# A nanobody against a Crp/Fnr family regulator

The target is a bacterial transcriptional regulator of the Crp/Fnr family, possibly just one domain of it.

Target sequence: MFQIATYENYPDGTVIFTEGSHGDWIYVVDEGSVEIFRTVNGKEIVVALMKEGEIFGEVAYITKGERTASARTVGDTVVGIIDRNFFDQEYNQLSDNFRMVLKTMASRLRAATDSLVKYQAGGDS

The binder is a nanobody (VHH), numbered sequentially along its chain.

Starting sequence: EVQLVESGGGLVQTGDSLRLSCAASGSTEPFIAMAWFRQAPGKQRELVARVLLAFFVFYADFAKVRFTISRDTAKQTVYLQMSSLRPEDTAVYYCAVRLNGIDYWGQGTQVTVSS

Computed backbone of the complex, before any changes:
């Protein structure tokens, strides 16, 4: 099982991380909900809602890049921060071939998200 | 209705081991979370360990090395294996489960660790 290093309790509407920031901690929703969103021309576009037991923040870890979206709590929420050393050990035990598959999937998700938010922000902005 | 029955508590000596069990009943669906808490006299109840689904486990700092939480989903049972027990582990240990956003609590089992 993945080990949770610590829990964080957040009131409703708390921004956990912001798109473009440098961080690759991976979270799991323990209680409550977290929405994943992008901001385009001042408009917030929700791209996912993470429920209890669902992970988020993994894309920045897998791609070794910046946060591709922002995360904000919906209602009073408890998140678990997944132990980084444990996650690194699990990830590094994967074959190079499987890590390549995961990176491909993460890149595809980012590209699909970019297309979605561009469309919803009122066309080809 | 959800019912929780803890067992396995007792009086032991410093350095001993105990295994606590909590049988949950009253639901046909799996509980999203199962946990152990403890409350010493005059102190607030504190989380010892939690299992979320079948994939995530948390331990409080005092429990990370000495205690192991596990669950048997088929029996809807959660266990706490405690080793290297110390007098400061003396408390009532409570089982808790979550179903549909609601937390349910057992009656507790006393663990007493003598010098």
């Amino acid at each position: 099982m993945f080990q949770i290093a610590t829990y964080e309790n957040y009131p409703d509407g708390t921004v956990i991380f912001t798109e473009g920031s440098h961080g690759d901690w991976i979270y799991v929703v323990d209680e409550g909900s977290v929405e994943i969103f992008r901001t385009v021309n001042g408009k917030e576009i929700v791209v996912a809602l993470m429920k209890e037991g669902e992970i988020f923040g993994e894309v920045a870890y897998i791609t070794k890049g910046e946060r591709t979206a922002s995360a904000r709590t919906v209602g009073d929420t408890v998140v678990g921060i997944i132990d980084r050393n444990f996650f690194d050990q699990e990830y590094n035990q994967l074959s190079d071939n499987f890590r390549m598959v995961l990176k491909t999937m993460a890149s595809r998700l980012r590209a699909a998200t970019d297309s979605l938010v561009k469309y919803q922000a009122g066309g080809d902005s | 209705e959800v019912q929780l029955v803890e067992s396995g508590g007792g009086l032991v000596q410093t350095g001993d081991s105990l295994r606590l069990s909590c049988a949950a009943s009253g639901s046909t669906e799996p509980f999203i979370a199962m946990a152990w808490f403890r409350q010493a006299p005059g102190k607030q109840r504190e989380l010892v360990a939690r299992v979320l689904l079948a994939f995530f486990v948390f331990y409080a700092d005092f429990a990370k090395v000495r205690f192991t939480i596990s669950r048997d989903t088929a029996k809807q049972t959660v266990y706490l294996q405690m080793s290297s027990l110390r007098p400061e582990d003396t408390a009532v240990y409570y089982c808790a489960v979550r179903l549909n956003g609601i937390d349910y609590w057992g009656q507790g089992t006393q663990v007493t660790v003598s010098s």

The site combines the target's N-terminal stretch, M1 to Y7, with a hydrophobic patch around V28, I55 and I82 and the nearby acidic residues D30, E31 and E52. Every structure and binding effect here is computed, and however believable, none has been measured. Each step mutates the parent sequence, the best design so far, and is compared with it.

## CDR2 and the hydrophobic patch

Problem: What happens with F56->V and F58->L, both in the binder's CDR2?

Solution: The modelled interaction gets much weaker, with no reliable placement of the binder. In the parent, F56 nestles among the target's F2, I4, V28, I55 and I82, while F58 covers its I4, A5 and Y7. Smaller aliphatic side chains probably leave these surfaces underfilled.

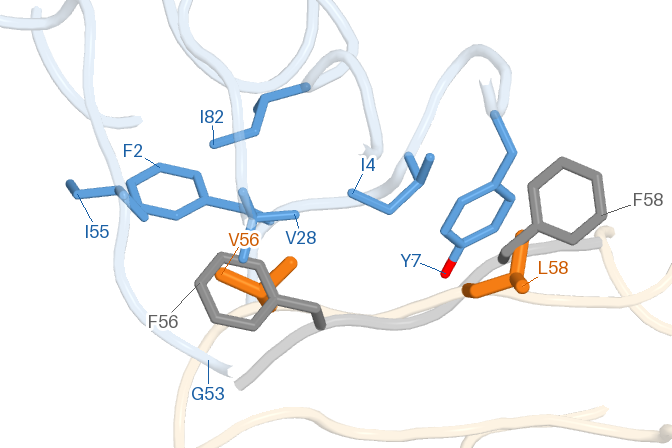
F56->V and F58->L (old side chains gray, new ones orange) beside the target's F2, I4, Y7 and I82 (blue). Here and below, any dashes link polar atoms that lie close in one sampled model; the text counts only contacts that most of the models share.

Problem: How does the binder fare with V51->Y, F56->M, F58->L and, in CDR3, R98->K?

Solution: It falls far behind in the prediction and has no dependable pose. Both aromatic rings go again, and V51, which only grazes the target's M1, becomes bulky. R98 hydrogen-bonds to the target's D30 backbone and pairs with E31; lysine keeps the charge but has fewer hydrogen-bond donors.

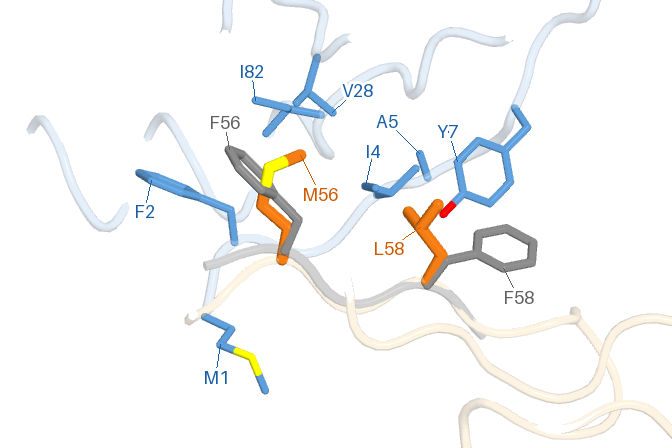
F56->M and F58->L, overlaid on the parent's pose, near the target's F2, I4 and Y7.

Problem: What about V51->A, L53->I, F55->A and V57->T?

Solution: The calculation strongly disfavors them and settles on no clear complex. Binder F55 and V57 make backbone hydrogen bonds to the target's F2, and V57 to I4 too, like an added sheet strand. Such bonds can survive substitution, so altered loop shape or poorer packing against the target's M1 and Q3 may be responsible.

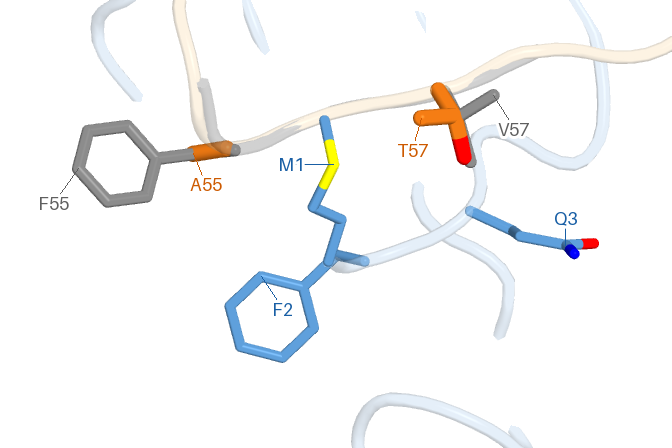
V57->T and F55->A beside the target's M1, F2 and Q3.

Problem: Does it help to combine I32->R in CDR1 with L52->I, L53->I and F56->L?

Solution: The variant underperforms badly in silico, its position uncertain. Arginine might suit the target's E52, which I32 touches. However, both binder leucines lie against the target's G53, where isoleucine's branching near the backbone may fit poorly, and the F56 ring is lost too.

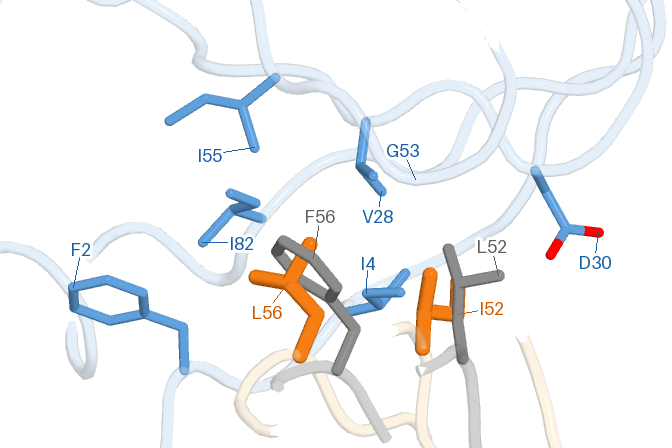
F56->L and L52->I near the target's V28, G53 and I82.

Problem: What follows from L53->F, F56->K, V57->T and R98->Q?

Solution: The set is predicted to be highly deleterious, and no trustworthy pose emerges. Lysine brings a charge to the target's hydrophobic patch, while glutamine cannot form R98's salt bridge to the target's E31. Either could be costly.

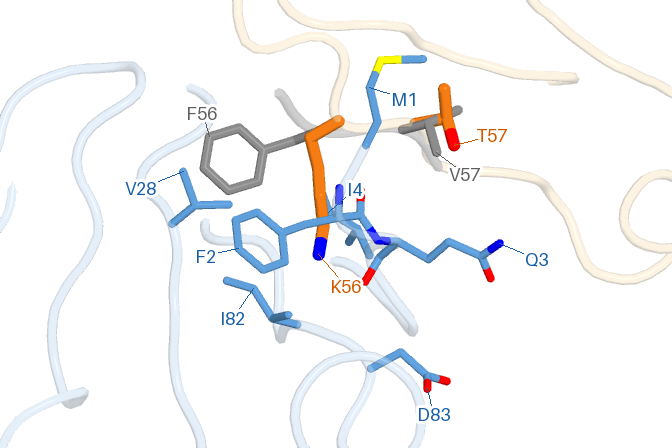
F56->K and V57->T, superimposed on the parent's pose, near the target's F2, I4 and V28.

Problem: How do R50->A, L52->Y, A54->F and F55->V affect CDR2?

Solution: The modelled interaction weakens sharply, leaving the binder without a convincing position. R50's salt bridge to the target's D30 is removed, and tyrosine may crowd the space L52 occupies against the target's V28 and G53. Keeping F56 and F58 is evidently not enough.

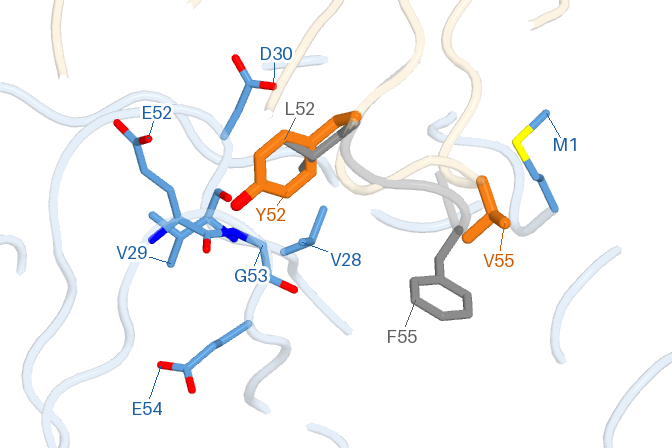
L52->Y and F55->V, placed on the parent's pose, near the target's M1, V28 and G53.

## The acidic rim and the target's Y7

Problem: What is the effect of A54->E, F55->H, F58->Y and, in CDR3, D103->H?

Solution: The variant comes out ahead in the prediction and becomes the parent sequence. D103 had no steady contact, whereas H103 hydrogen-bonds to the target's E31 and removes a negative charge near an acidic surface. Y58 still covers the target's I4 and Y7, H55 keeps the backbone bond, and E54 hardly reaches the target. Binder R50 also gains a hydrogen bond to the target's Y7, and R98 a salt bridge to its E52. No single mutation can be credited.

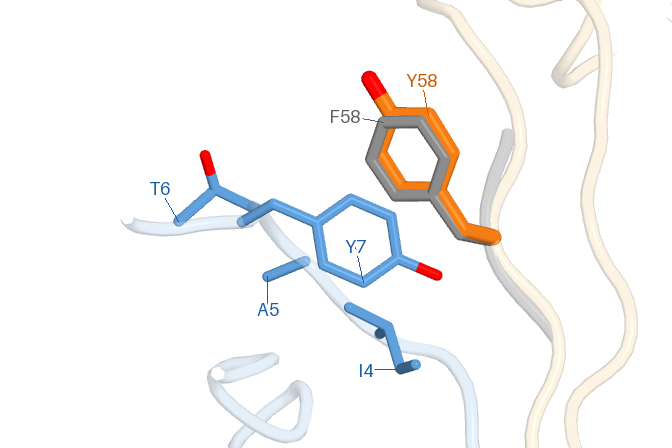
F58->Y beside the target's I4, A5, T6 and Y7.

Problem: What do I32->S and R50->S do?

Solution: The modelled interaction gets stronger, and both serines are carried forward. S32 keeps isoleucine's contact with the target's E52 and adds a hydrogen bond. S50 gives up the salt bridge to the target's D30 but still hydrogen-bonds to its Y7. Framework L47 now rests against that tyrosine, and R98 against D30, suggesting that the smaller side chains let their neighbors settle closer.

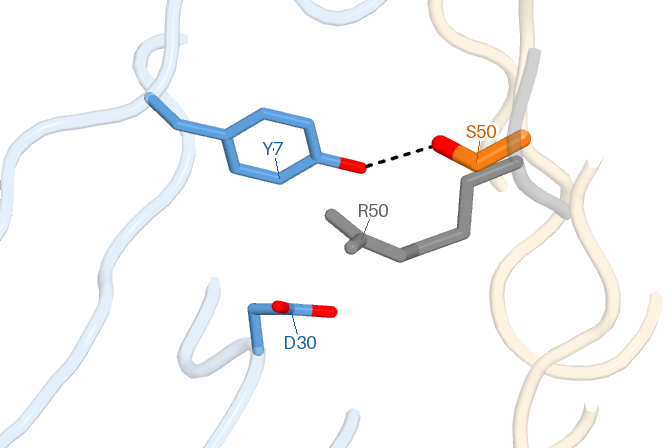
R50->S with the target's Y7 and D30.

## The N-terminal strand and its neighbors

Problem: How does the new parent respond to S50->L, L53->I, F56->N and H103->Y?

Solution: It is heavily disfavored by the calculation once mutated, with no secure pose. Leucine cannot reproduce S50's hydrogen bond to the target's Y7, and small, polar asparagine is a poor chemical match for the patch F56 fills.

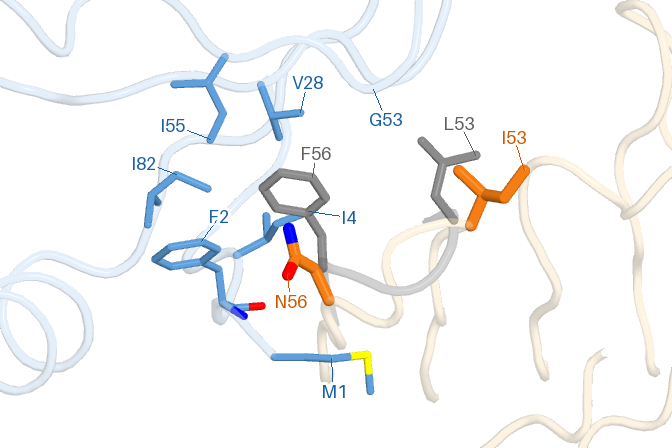
F56->N and L53->I, overlaid on the parent's pose, near the target's F2, V28 and G53.

Problem: What results from V51->Y, F56->W, Y58->I and R98->Y?

Solution: The prediction puts this variant far behind and cannot place it reliably. Tryptophan may be too large for F56's niche, and isoleucine lacks Y58's flat face. Tyrosine also forfeits R98's salt bridges, which now reach the target's D30, E31 and E52.

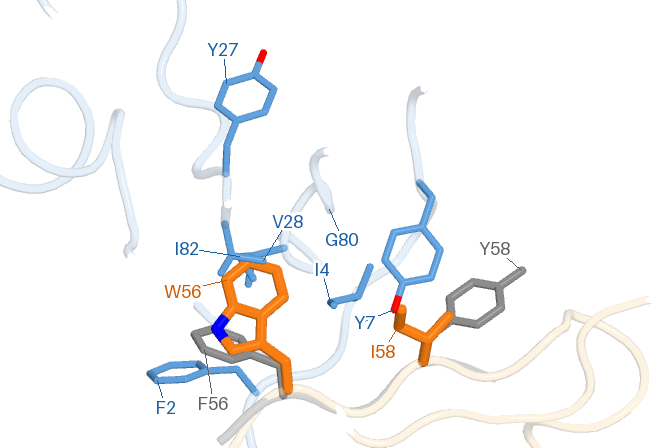
F56->W and Y58->I, set on the parent's pose, near the target's I4, Y7 and V28.

Problem: What happens with V57->M and R98->K?

Solution: The pair greatly underperforms in silico, though most contacts persist. M57 retains the backbone bonds and still touches the target's M1 and Q3. K98 keeps the salt bridges but loses arginine's close packing against the target's D30 and E31. Charge alone may not suffice, or methionine may favor the strand shape less than valine; the contacts do not settle it.

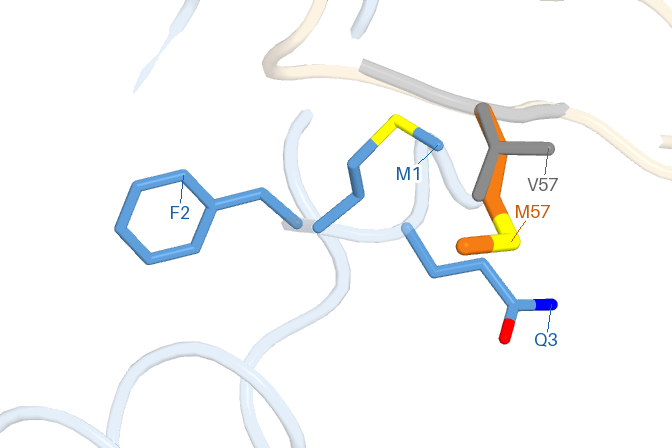
V57->M beside the target's M1, F2 and Q3.

Problem: Where do E54->T, F56->L, Y58->W and R98->H lead?

Solution: They are predicted to be severely deleterious, and the complex is poorly defined. Both aromatic contacts change shape, while histidine, shorter than arginine and mostly neutral, is unlikely to span the target's D30, E31 and E52.

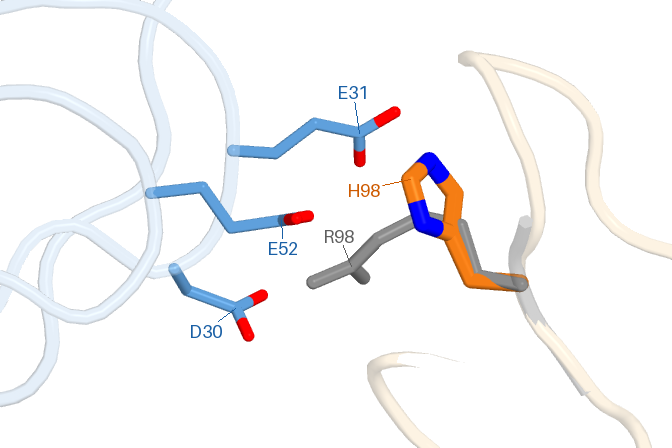
R98->H, superimposed on the parent's pose, near the target's D30, E31 and E52.

Problem: What is the outcome of H55->D with H103->R?

Solution: The modelled interaction gets weaker. D55 preserves the backbone bond to the target's F2, and R103 turns the hydrogen bond with the target's E31 into a salt bridge. These contacts do not explain the decline, but an added salt bridge is clearly no guarantee of predicted gain.

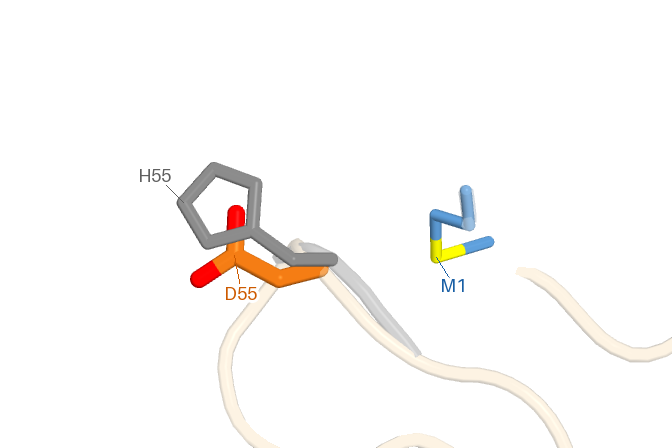
H55->D next to the target's M1.

## Around the target's E52, G53 and Y7

Problem: How do S32->T, S50->R, L52->H and H103->Q perform?

Solution: They come out far behind in the prediction. T32 behaves like serine, and R50 regains the salt bridge to the target's D30 but loses the bond to Y7. H52 leaves the target's V28 and G53 to hydrogen-bond with E52, while Q103 finds no steady partner. L47 and R98 also lose packing, so the new polar contacts seem not to repay a looser fit.

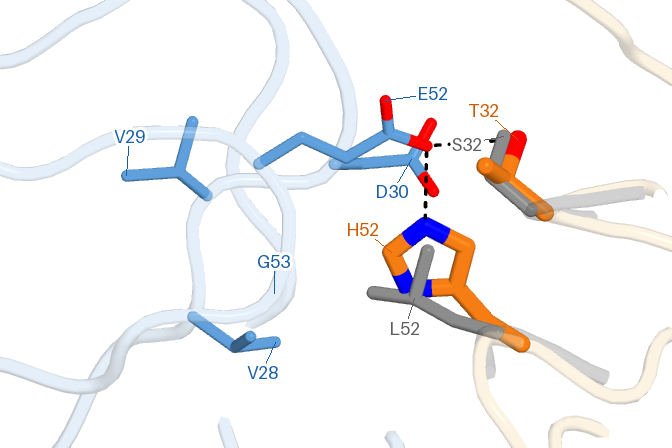
L52->H and S32->T near the target's V28, E52 and G53.

Problem: What comes of L53->F, F56->Y, Y58->E and R98->K?

Solution: The calculation disfavors them by a wide margin and finds no credible pose. Tyrosine would push a hydroxyl into F56's nonpolar niche, and glutamate replaces the ring over the target's I4, A5 and Y7 with a charge.

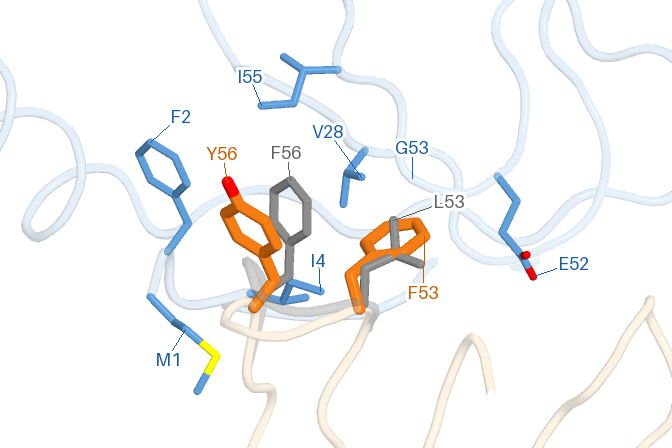
F56->Y and L53->F, overlaid on the parent's pose, near the target's F2, V28 and G53.

Problem: What if Y58->W accompanies R98->G, G101->I and H103->F in CDR3?

Solution: The variant does far worse in silico and cannot be positioned with confidence. CDR3 loses the side chains that bond to the target's acidic rim, and isoleucine adds bulk where G101 skims the target's E31. Tryptophan's own effect is obscured by these changes.

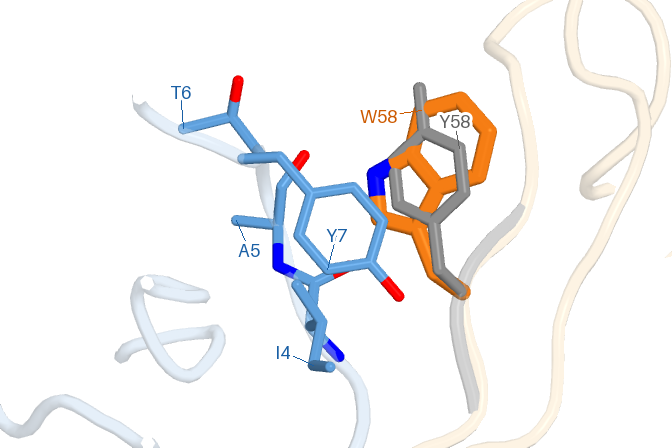
Y58->W, placed on the parent's pose, beside the target's I4, A5 and Y7.

Problem: How does the design handle L52->V and Y58->K?

Solution: The modelled interaction becomes much weaker, and the pose is unresolved. Valine shortens the reach toward the target's V28 and G53, and flexible, charged lysine probably covers the target's I4 and Y7 less well than a ring.

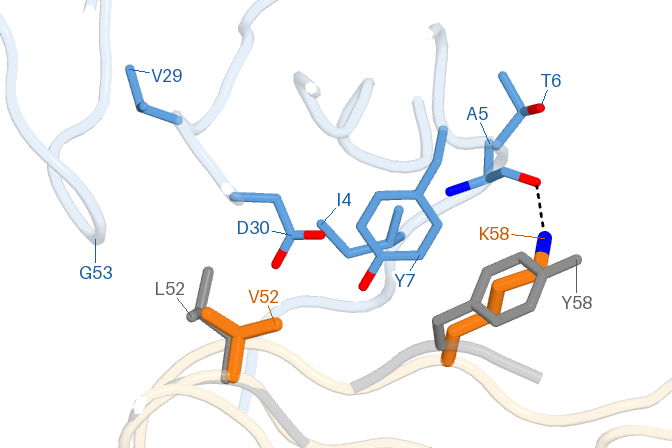
Y58->K and L52->V near the target's I4, Y7, D30 and G53.

Problem: What about S32->G, S50->T, L53->F and V57->I?

Solution: The combination is predicted to be deleterious. I57 keeps valine's contacts, and F53 adds one with the target's E52. But G32 loses its hold on that glutamate, and T50 only brushes the target's Y7. L47's contact with Y7 and R98's salt bridge to the target's E31 also disappear, which together may outweigh the added packing.

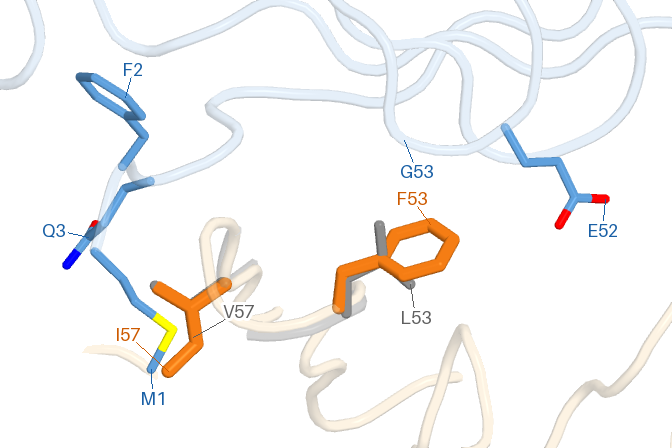
V57->I and L53->F beside the target's M1, Q3, E52 and G53.

Problem: What do S32->A and Y58->A change?

Solution: The design drops far behind in the prediction. A32 cannot hydrogen-bond to the target's E52, and R98 again loses its salt bridge to the target's E31. A58 still meets the target's I4 and Y7 but no longer A5, and a methyl group presumably buries far less surface than a ring.

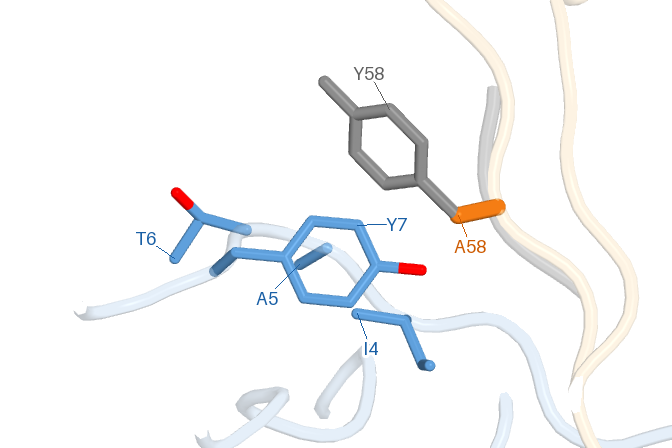
Y58->A beside the target's I4, A5, T6 and Y7.

## What this target wants from a binder

The best design carries I32->S, R50->S, A54->E, F55->H, F58->Y and D103->H. It far outperforms the starting sequence in silico, with a confidently modelled interface.

Final sequence: EVQLVESGGGLVQTGDSLRLSCAASGSTEPFSAMAWFRQAPGKQRELVASVLLEHFVYYADFAKVRFTISRDTAKQTVYLQMSSLRPEDTAVYYCAVRLNGIHYWGQGTQVTVSS

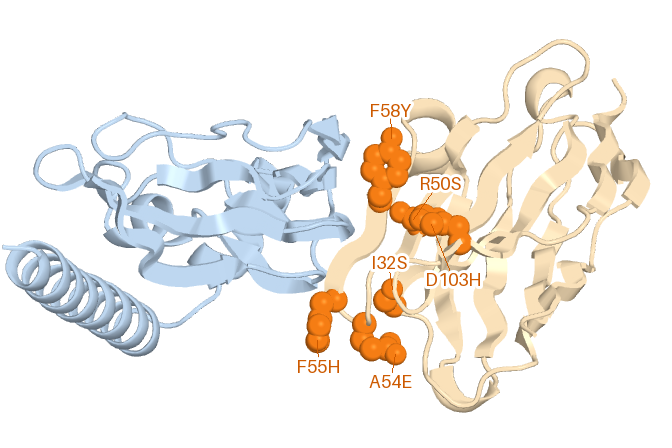
The whole final complex, with the target pale blue, the binder pale orange and side chains that differ from the start as orange spheres.

Since mutations always come in groups, preferences at single positions are inferences. The predictions favor a CDR2 that pairs with the target's F2 and I4 through the backbones of binder positions 55 and 57, with valine at 57. They favor phenylalanine at 56 in the hydrophobic patch, tyrosine or phenylalanine at 58 over the target's I4, A5 and Y7, and leucines at 52 and 53 against its G53.

Around this core, they favor R98 across the target's D30, E31 and E52, and H103 bonded to its E31. Small hydroxyl side chains suit the edges: S32 for the target's E52, and S50, alongside L47, for its Y7.

The predictions argue against replacing F56 or R98, removing the ring at 58, or trading close nonpolar packing for extra salt bridges and hydrogen bonds.